The target was sulfur reduction protein DsrE from a Thermoproteota archaeon.

Target sequence: MKRLVVYLAAPPYTSQLAEIALDICEKALDKGYDVCLFLYMDGVHLPKRGQRPLCLPNAERRLSTLIARGLRVFSCARCAGARGYGSSGYVHGVEVSSIYKLPELLKSGAKLIALGE

Starting nanobody, numbered sequentially along the chain: QVQLVESGGGSVQAGGSLRLSCVASGDTDSIWNVGWFRQAPGKEREGVAALFKKDGGTYYADSVKGRFTVSLDNAKNTVYLQMNSLKPEDTALYYCAAIVRTGRSPYYSIYDRYWGQGTQVTVSA

Here is the predicted structure of the unmutated complex.
Amino acid sequence: MKRLVVYLAAPPYTSQLAEIALDICEKALDKGYDVCLFLYMDGVHLPKRGQRPLCLPNAERRLSTLIARGLRVFSCARCAGARGYGSSGYVHGVEVSSIYKLPELLKSGAKLIALGE
Amino acid sequence: QVQLVESGGGSVQAGGSLRLSCVASGDTDSIWNVGWFRQAPGKEREGVAALFKKDGGTYYADSVKGRFTVSLDNAKNTVYLQMNSLKPEDTALYYCAAIVRTGRSPYYSIYDRYWGQGTQVTVSA
């Protein structure tokens, strides 16, 4: 099974980047990839519990649906901690880990798609 | 394209030190992350240390934390791994590795992993 790592450094609801990242994850899951989403900088806001977007698609609900389909989600511990997050502030199934996880996920020649730098 | 050439491997007694170098050439501005992996005989390749070029952040495997230091000399496009207090368990083929941008669009960038050929480190008891 081929792995695709999607890296997101942009928050939901500010630009299209978070939605595009989730679109890529969904399409890759549809094609049978081992899909990993790594959240960095403001991307660590994506799995926050209790989001209430009025006129926008609910990113929390969408992410939870993809996790149930096998999406593996990692949130950078340093970035999350700086923003007040621990694992309890996140939807179920998100791993809070060091940025070192990213190179480890790529050790087997997986491709990386990065949004937001 | 990016090329990575390691050097500095060799044999040393336990407790000794070695400094590995990895010289990057080619499109080095496309390098996002550089790091070191190692593979002992009969074991899987494992991450040792990594450095992110954008912010200089460094990360280490628990087994080497406090003993190894990764650093970057931008002027020479060279990444170093200073290995102190070496143990026989550190014996392995050490690879330099980079994550390099190979494509982009208005919304995202695509990155691939590039590997060096490896340099042998042998630590005798």

All interfaces were computer-generated, and the effects on binding were predicted from them rather than measured.

The first variant carried Ser109→Thr in the binder's CDR3, where serine formed a backbone-to-backbone hydrogen bond with target Ala114. The substitution greatly reduced predicted affinity, and the starting design was kept. The variant could not be placed reliably on the target. Threonine's branching next to the backbone may have crowded this strand pairing.

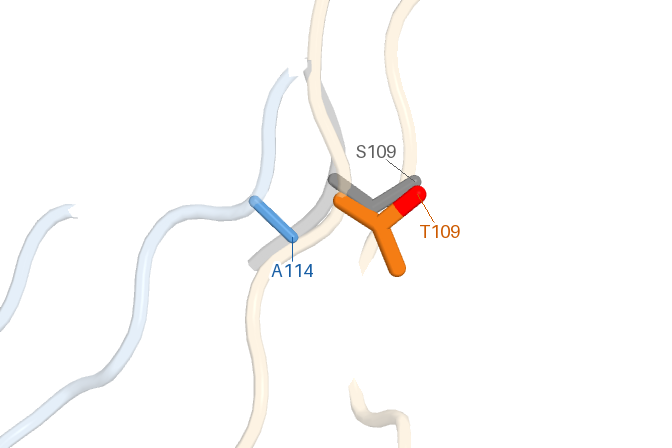
Ser109→Thr beside target Ala114, with the old side chain gray, the new one orange and target residues blue. These views use one predicted model apiece and draw its polar contacts as dashes; the text counts only contacts that most of the models share.

Tyr107→Phe, Ile110→Lys and Arg113→Met were combined in CDR3. Tyr107 had rested against target Leu17 and Ile20, Ile110 had grazed target Leu112 and Ile113, and Arg113 had hydrogen-bonded to the backbone of target Pro103. The edits greatly strengthened predicted binding, making this the best design so far. Phe107 and Lys110 kept their predecessors' contacts, Met113 lay against target Pro103 and Leu106, and binder Gly47 gained a backbone hydrogen bond to target Glu104. Less polar side chains at 107 and 113 probably suited these hydrophobic helical surfaces, although no edit was isolated.

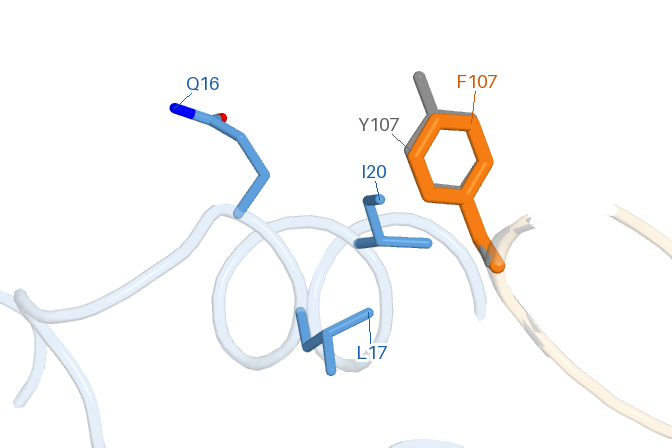
Tyr107→Phe with target Gln16, Leu17 and Ile20.

Tyr111→Gly replaced a CDR3 residue that paired with the backbone of target Leu112 and covered Leu112 and Ala114. Introduced into this binder, it was a large setback for predicted binding and was dropped. The backbone bond survived, but the ring's packing vanished, as did packing of binder Phe107 against target Ile20 and binder Asp112 against target Lys111. Backbone pairing and new contacts elsewhere apparently could not make up for the ring.

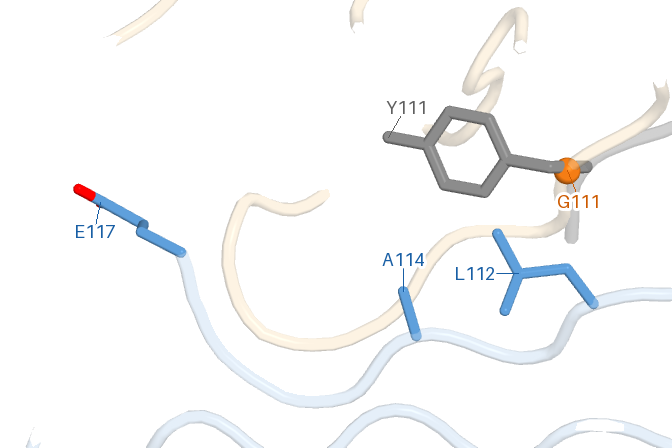
Tyr111→Gly with target Leu112, Ala114 and Glu117.

Phe52→Arg and Tyr59→Arg in CDR2 accompanied Met113→Ile. Both rings had touched target Ile99, with Tyr59 also reaching Tyr100, while Met113 had met target Pro103 and Leu106. The substitutions sharply reduced computed affinity and were discarded. No dependable binding orientation emerged. Placing two charges beside a hydrophobic patch was a plausible cause.

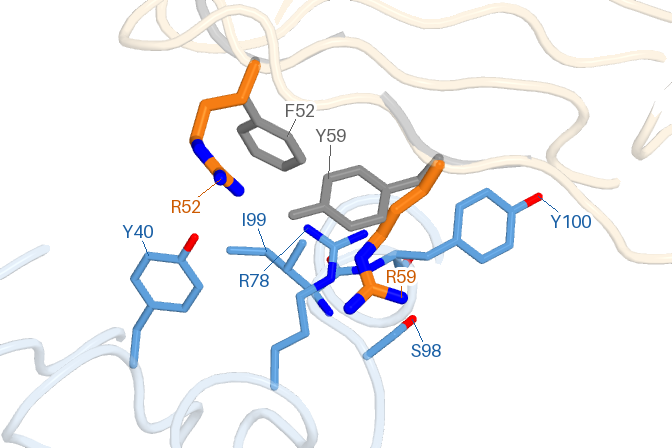
Tyr59→Arg and Phe52→Arg overlaid on the earlier design's pose, with target Tyr40, Arg78, Ser98, Ile99 and Tyr100.

Asp55→Gly was paired with Tyr108→Val. In CDR2, Asp55 had brushed target Tyr40, and in CDR3, Tyr108 had lain across target Ile113 and Leu115. The pair weakened predicted binding and was not kept. Gly55 made no consistent contact, while Val108 retained both partners. Valine perhaps covered the strand less fully, though a more flexible CDR2 could also have contributed.

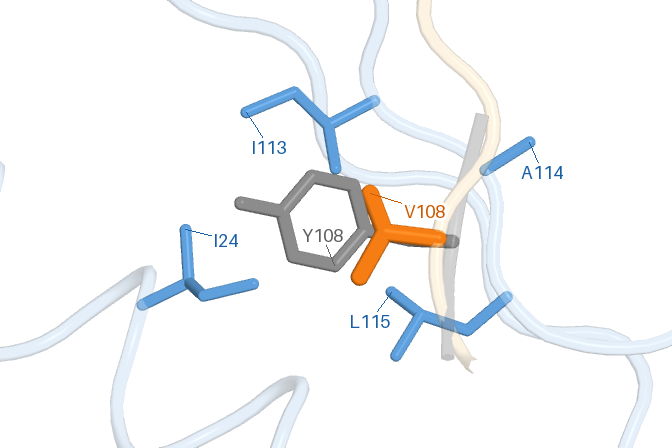
Tyr108→Val with target Ile24, Ile113, Ala114 and Leu115.

Asp55→Leu and Tyr111→Ser changed the residue at the fringe of target Tyr40 and the ring over target Leu112 and Ala114. Together they were a major setback for modelled binding and were rejected. The variant's position on the target was uncertain. As with glycine at 111, the missing ring was a likely cause, but the two edits could not be separated.

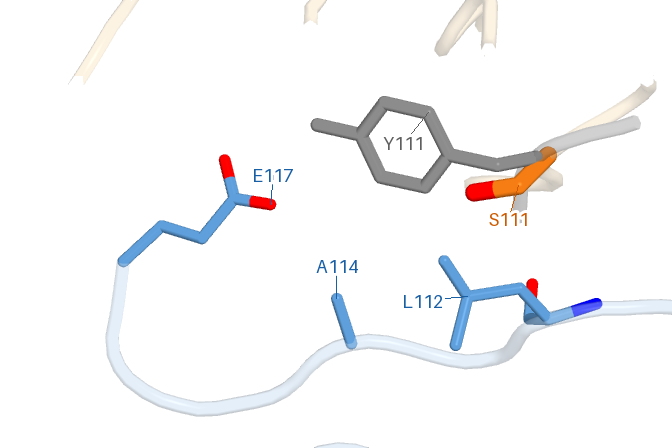
Tyr111→Ser overlaid on the earlier design's pose, with target Leu112, Ala114 and Glu117.

Tyr59→Arg was then made alone, replacing the ring against target Ile99 and Tyr100. The substitution greatly reduced predicted affinity and was dropped. Arg59 found no stable partner, and binder Phe107 lost target Leu17. A flexible, charged side chain seemed poorly suited to this patch, which could also explain the earlier result with two arginines.

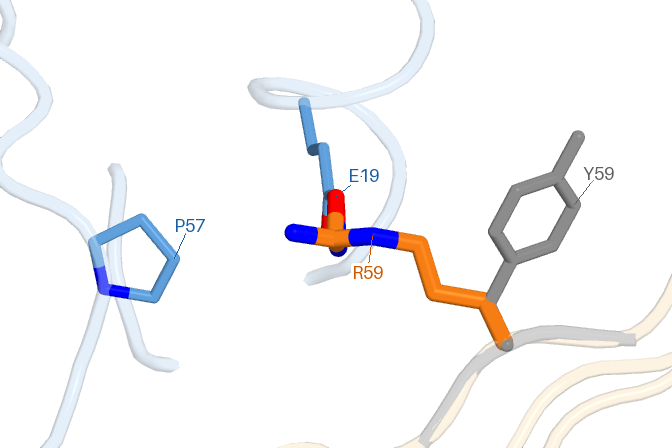
Tyr59→Arg with target Glu19 and Pro57, the old binder superimposed on the new pose.

Tyr59→Phe and Tyr108→Phe removed the hydroxyls from two rings, the first touching target Ile99 and Tyr100, the second target Ile113 and Leu115. The edits weakened computed binding, so both tyrosines stayed. Phe59 kept only target Tyr100, whereas Phe108 kept both partners. The lost contact may have mattered, but neither hydroxyl had a hydrogen bond to the target in the best design so far that would explain the result.

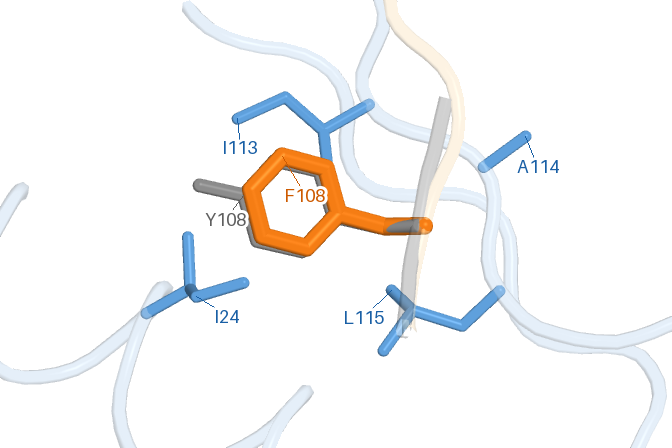
Tyr108→Phe with target Ile24, Ile113, Ala114 and Leu115.

Ala50→Tyr came with Ser109→Asn. Ala50 in CDR2 had no lasting contact, and Ser109 paired with the backbone of target Ala114. In this binder, the edits were an improvement for predicted binding and gave the new best design so far. Tyr50 reached target Tyr100 and Pro103. Asn109 preserved the backbone pairing and added packing and a hydrogen bond with target Glu117. Both larger side chains appeared to bridge gaps, and either could have contributed.

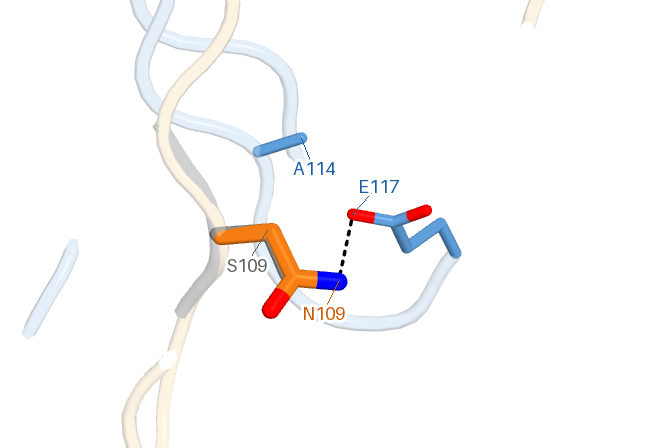
Ser109→Asn with target Ala114 and Glu117.

Asn33→Phe altered a CDR1 residue that had only skimmed target Pro103. The substitution enhanced predicted affinity and was carried forward. Phe33 settled among target Ile99, Tyr100, Leu102 and Pro103, and binder Gly57 gained a backbone hydrogen bond to target Tyr100. The ring probably filled a hydrophobic space that the small, polar asparagine had left open.

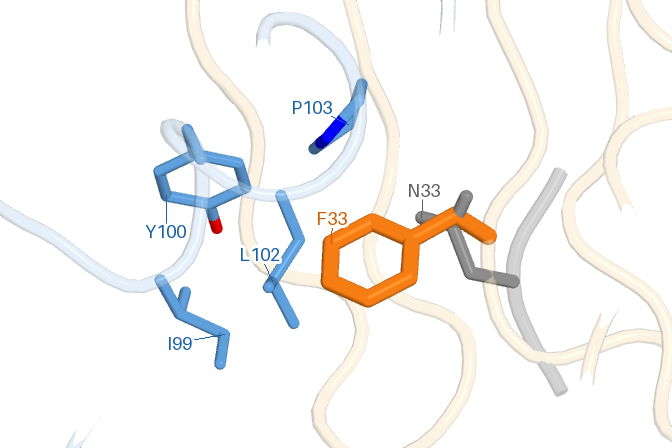
Asn33→Phe with target Ile99, Tyr100, Leu102 and Pro103.

Tyr50→Ser was combined with Asp112→Val. In the best design so far, Tyr50 touched target Tyr100, Pro103 and Glu104, hydrogen-bonding to the glutamate, and Asp112 formed a salt bridge with target Lys111. The edits greatly weakened predicted binding and were discarded. Ser50 and Val112 made only glancing contacts, and binder Tyr111 lost the hydrogen bond and packing it had acquired with target Glu117. Losing the ring, the charge pair or both was the likely cause.

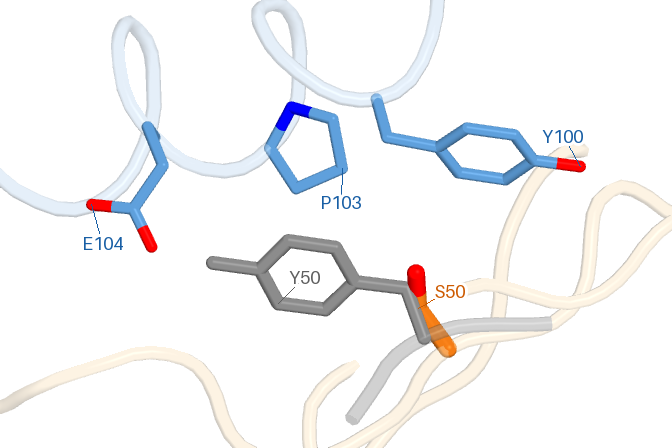
Tyr50→Ser with target Tyr100, Pro103 and Glu104.

Met113→Ala shortened a side chain that spanned target Pro103, Leu106 and Lys107. On its own, it was a setback for modelled binding, and methionine was retained. Ala113 reached only Leu106. Binder Trp32 and Phe33 both lost target Leu102, although framework residues Phe37 and Arg45 gained contacts. Methionine's length apparently helped to seat the binder along this helix.

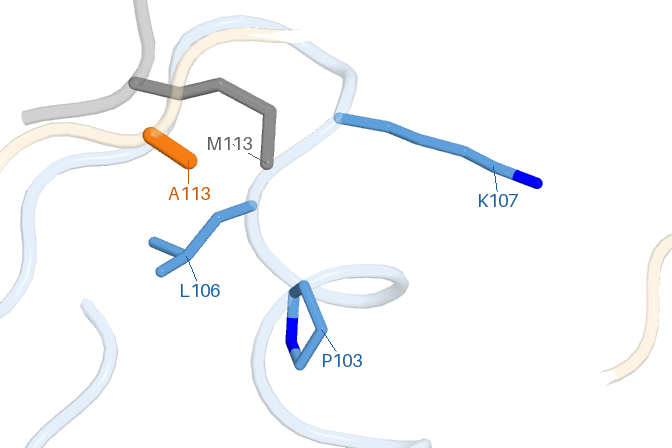
Met113→Ala with target Pro103, Leu106 and Lys107.

Phe33→Leu, Tyr50→His and Tyr59→Val replaced three rings that all touched target Tyr100 and together covered much of the stretch from Ile99 to Glu104. The substitutions reduced predicted affinity and were not adopted. Leu33 scarcely reached target Pro103, His50 kept target Tyr100 and Pro103 but lost Glu104, and Val59 contacted target Ile99 and Tyr100. Backbone hydrogen bonds from binder Gly57 and Thr58 to target Tyr100 also disappeared. The smaller side chains probably enclosed the helix less completely.

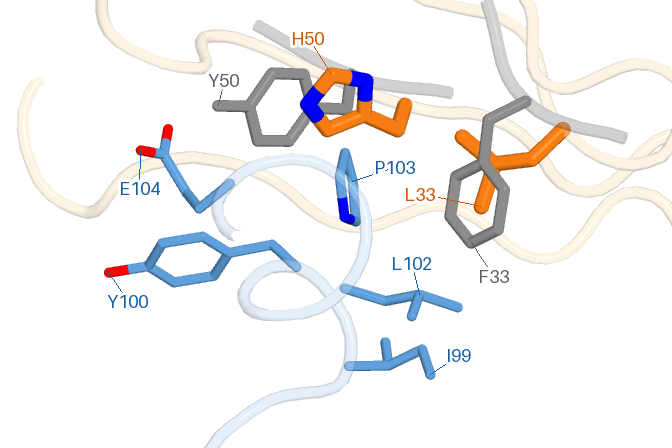
Tyr50→His and Phe33→Leu with target Ile99, Tyr100, Leu102, Pro103 and Glu104.

Asn109→Ser and Asp112→Glu changed the residue bonded to target Ala114 and Glu117 and the salt-bridge partner of target Lys111. They left predicted binding essentially unchanged, and the best design so far stood. The backbone pairing and salt bridge persisted, while binder positions 109 and 111 lost target Glu117. Those contacts therefore seemed dispensable, unless Glu112 offset their loss.

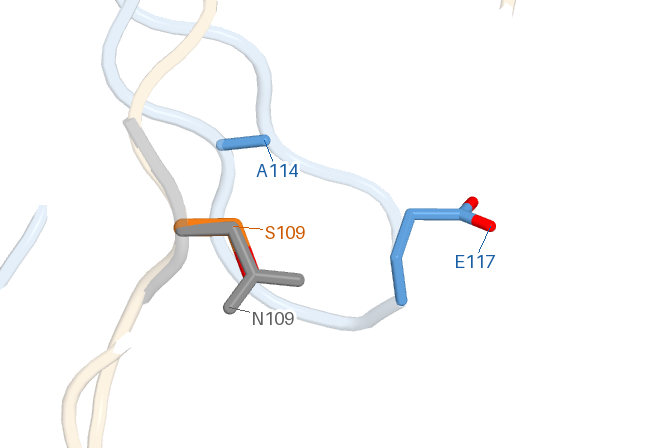
Asn109→Ser with target Ala114 and Glu117.

Phe33→Ile and Met113→Asn replaced the ring among target Ile99, Tyr100, Leu102 and Pro103 and the chain along target Pro103, Leu106 and Lys107. Introduced together, they were a large setback for computed binding and were dropped. Ile33 only grazed Leu102, and Asn113 kept only Leu106, hydrogen-bonding to its backbone. This bond and gains elsewhere apparently did not repay the lost hydrophobic contact.

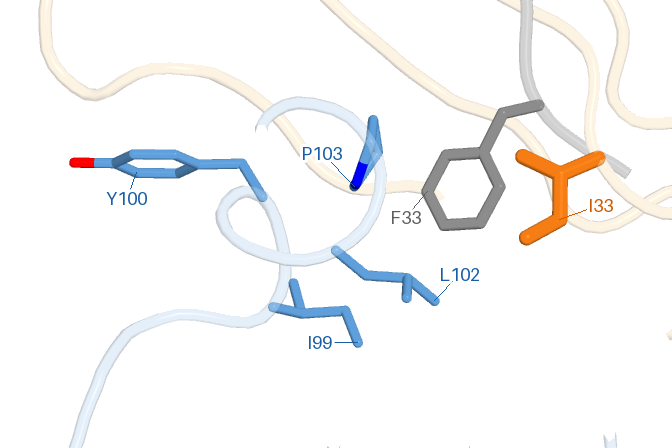
Phe33→Ile with target Ile99, Tyr100, Leu102 and Pro103.

Trp32→Arg, Tyr50→Trp and Asn109→Phe spanned all three CDRs. Trp32 had sat against target Tyr7, Leu102 and Leu112, Tyr50 against target Tyr100, Pro103 and Glu104, and Asn109 against target Ala114 and Glu117. The substitutions greatly reduced predicted affinity and were rejected. Arg32 made no persistent contact, and Trp50 kept only Pro103. Phe109 retained the backbone pairing and touched Glu117 without a hydrogen bond. Charge at a hydrophobic site and excess bulk at 50 were plausible causes, neither tested alone.

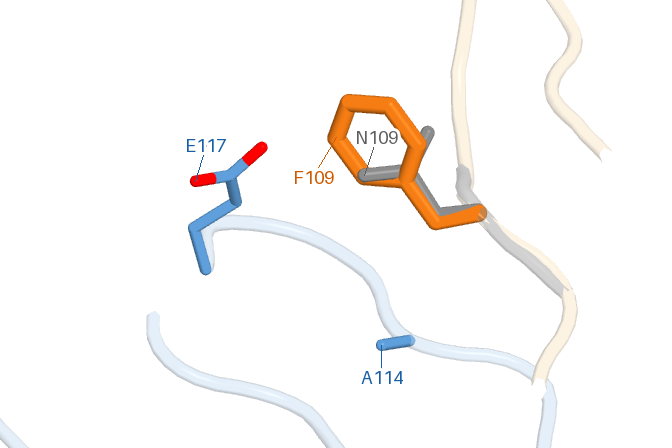
Asn109→Phe with target Ala114 and Glu117.

The best design overall carried Asn33→Phe, Ala50→Tyr, Tyr107→Phe, Ser109→Asn, Ile110→Lys and Arg113→Met. It was predicted to bind far better than the starting nanobody, and its interface was modelled with confidence.

Final sequence: QVQLVESGGGSVQAGGSLRLSCVASGDTDSIWFVGWFRQAPGKEREGVAYLFKKDGGTYYADSVKGRFTVSLDNAKNTVYLQMNSLKPEDTALYYCAAIVRTGRSPFYNKYDMYWGQGTQVTVSA

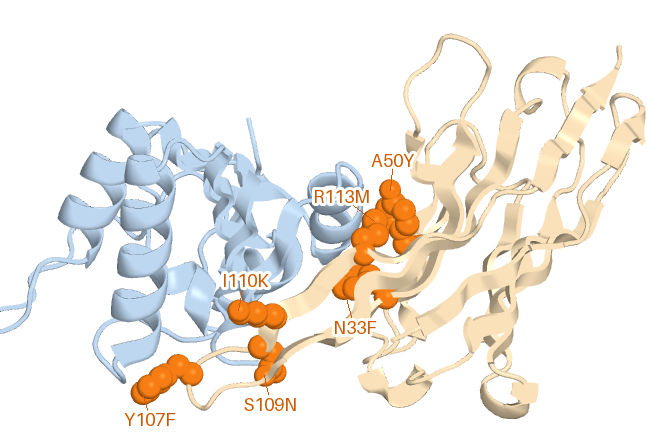
The whole final complex, with the target pale blue, the binder pale orange and side chains that differ from the start as orange spheres.

The predictions favored a binder that covered the target's helical surface from Ile99 to Lys107 with aromatic and nonpolar side chains. These were binder Trp32, Phe33, Tyr50, Phe52, Tyr59 and Met113, with single edits supporting the choices at 33, 59 and 113. They also favored a CDR3 that paired with the target's strand through the backbones of binder residues 109 and 111, with a ring at 111 and a small polar residue, serine or asparagine, at 109. Combined edits gave less direct support to Phe107 against target Leu17 and Ile20, Tyr108 against target Ile113 and Leu115, and an acidic residue at binder position 112 opposite target Lys111. The predictions disfavored variants that put arginine in place of interface rings, shrank those rings or Met113, or placed threonine at 109.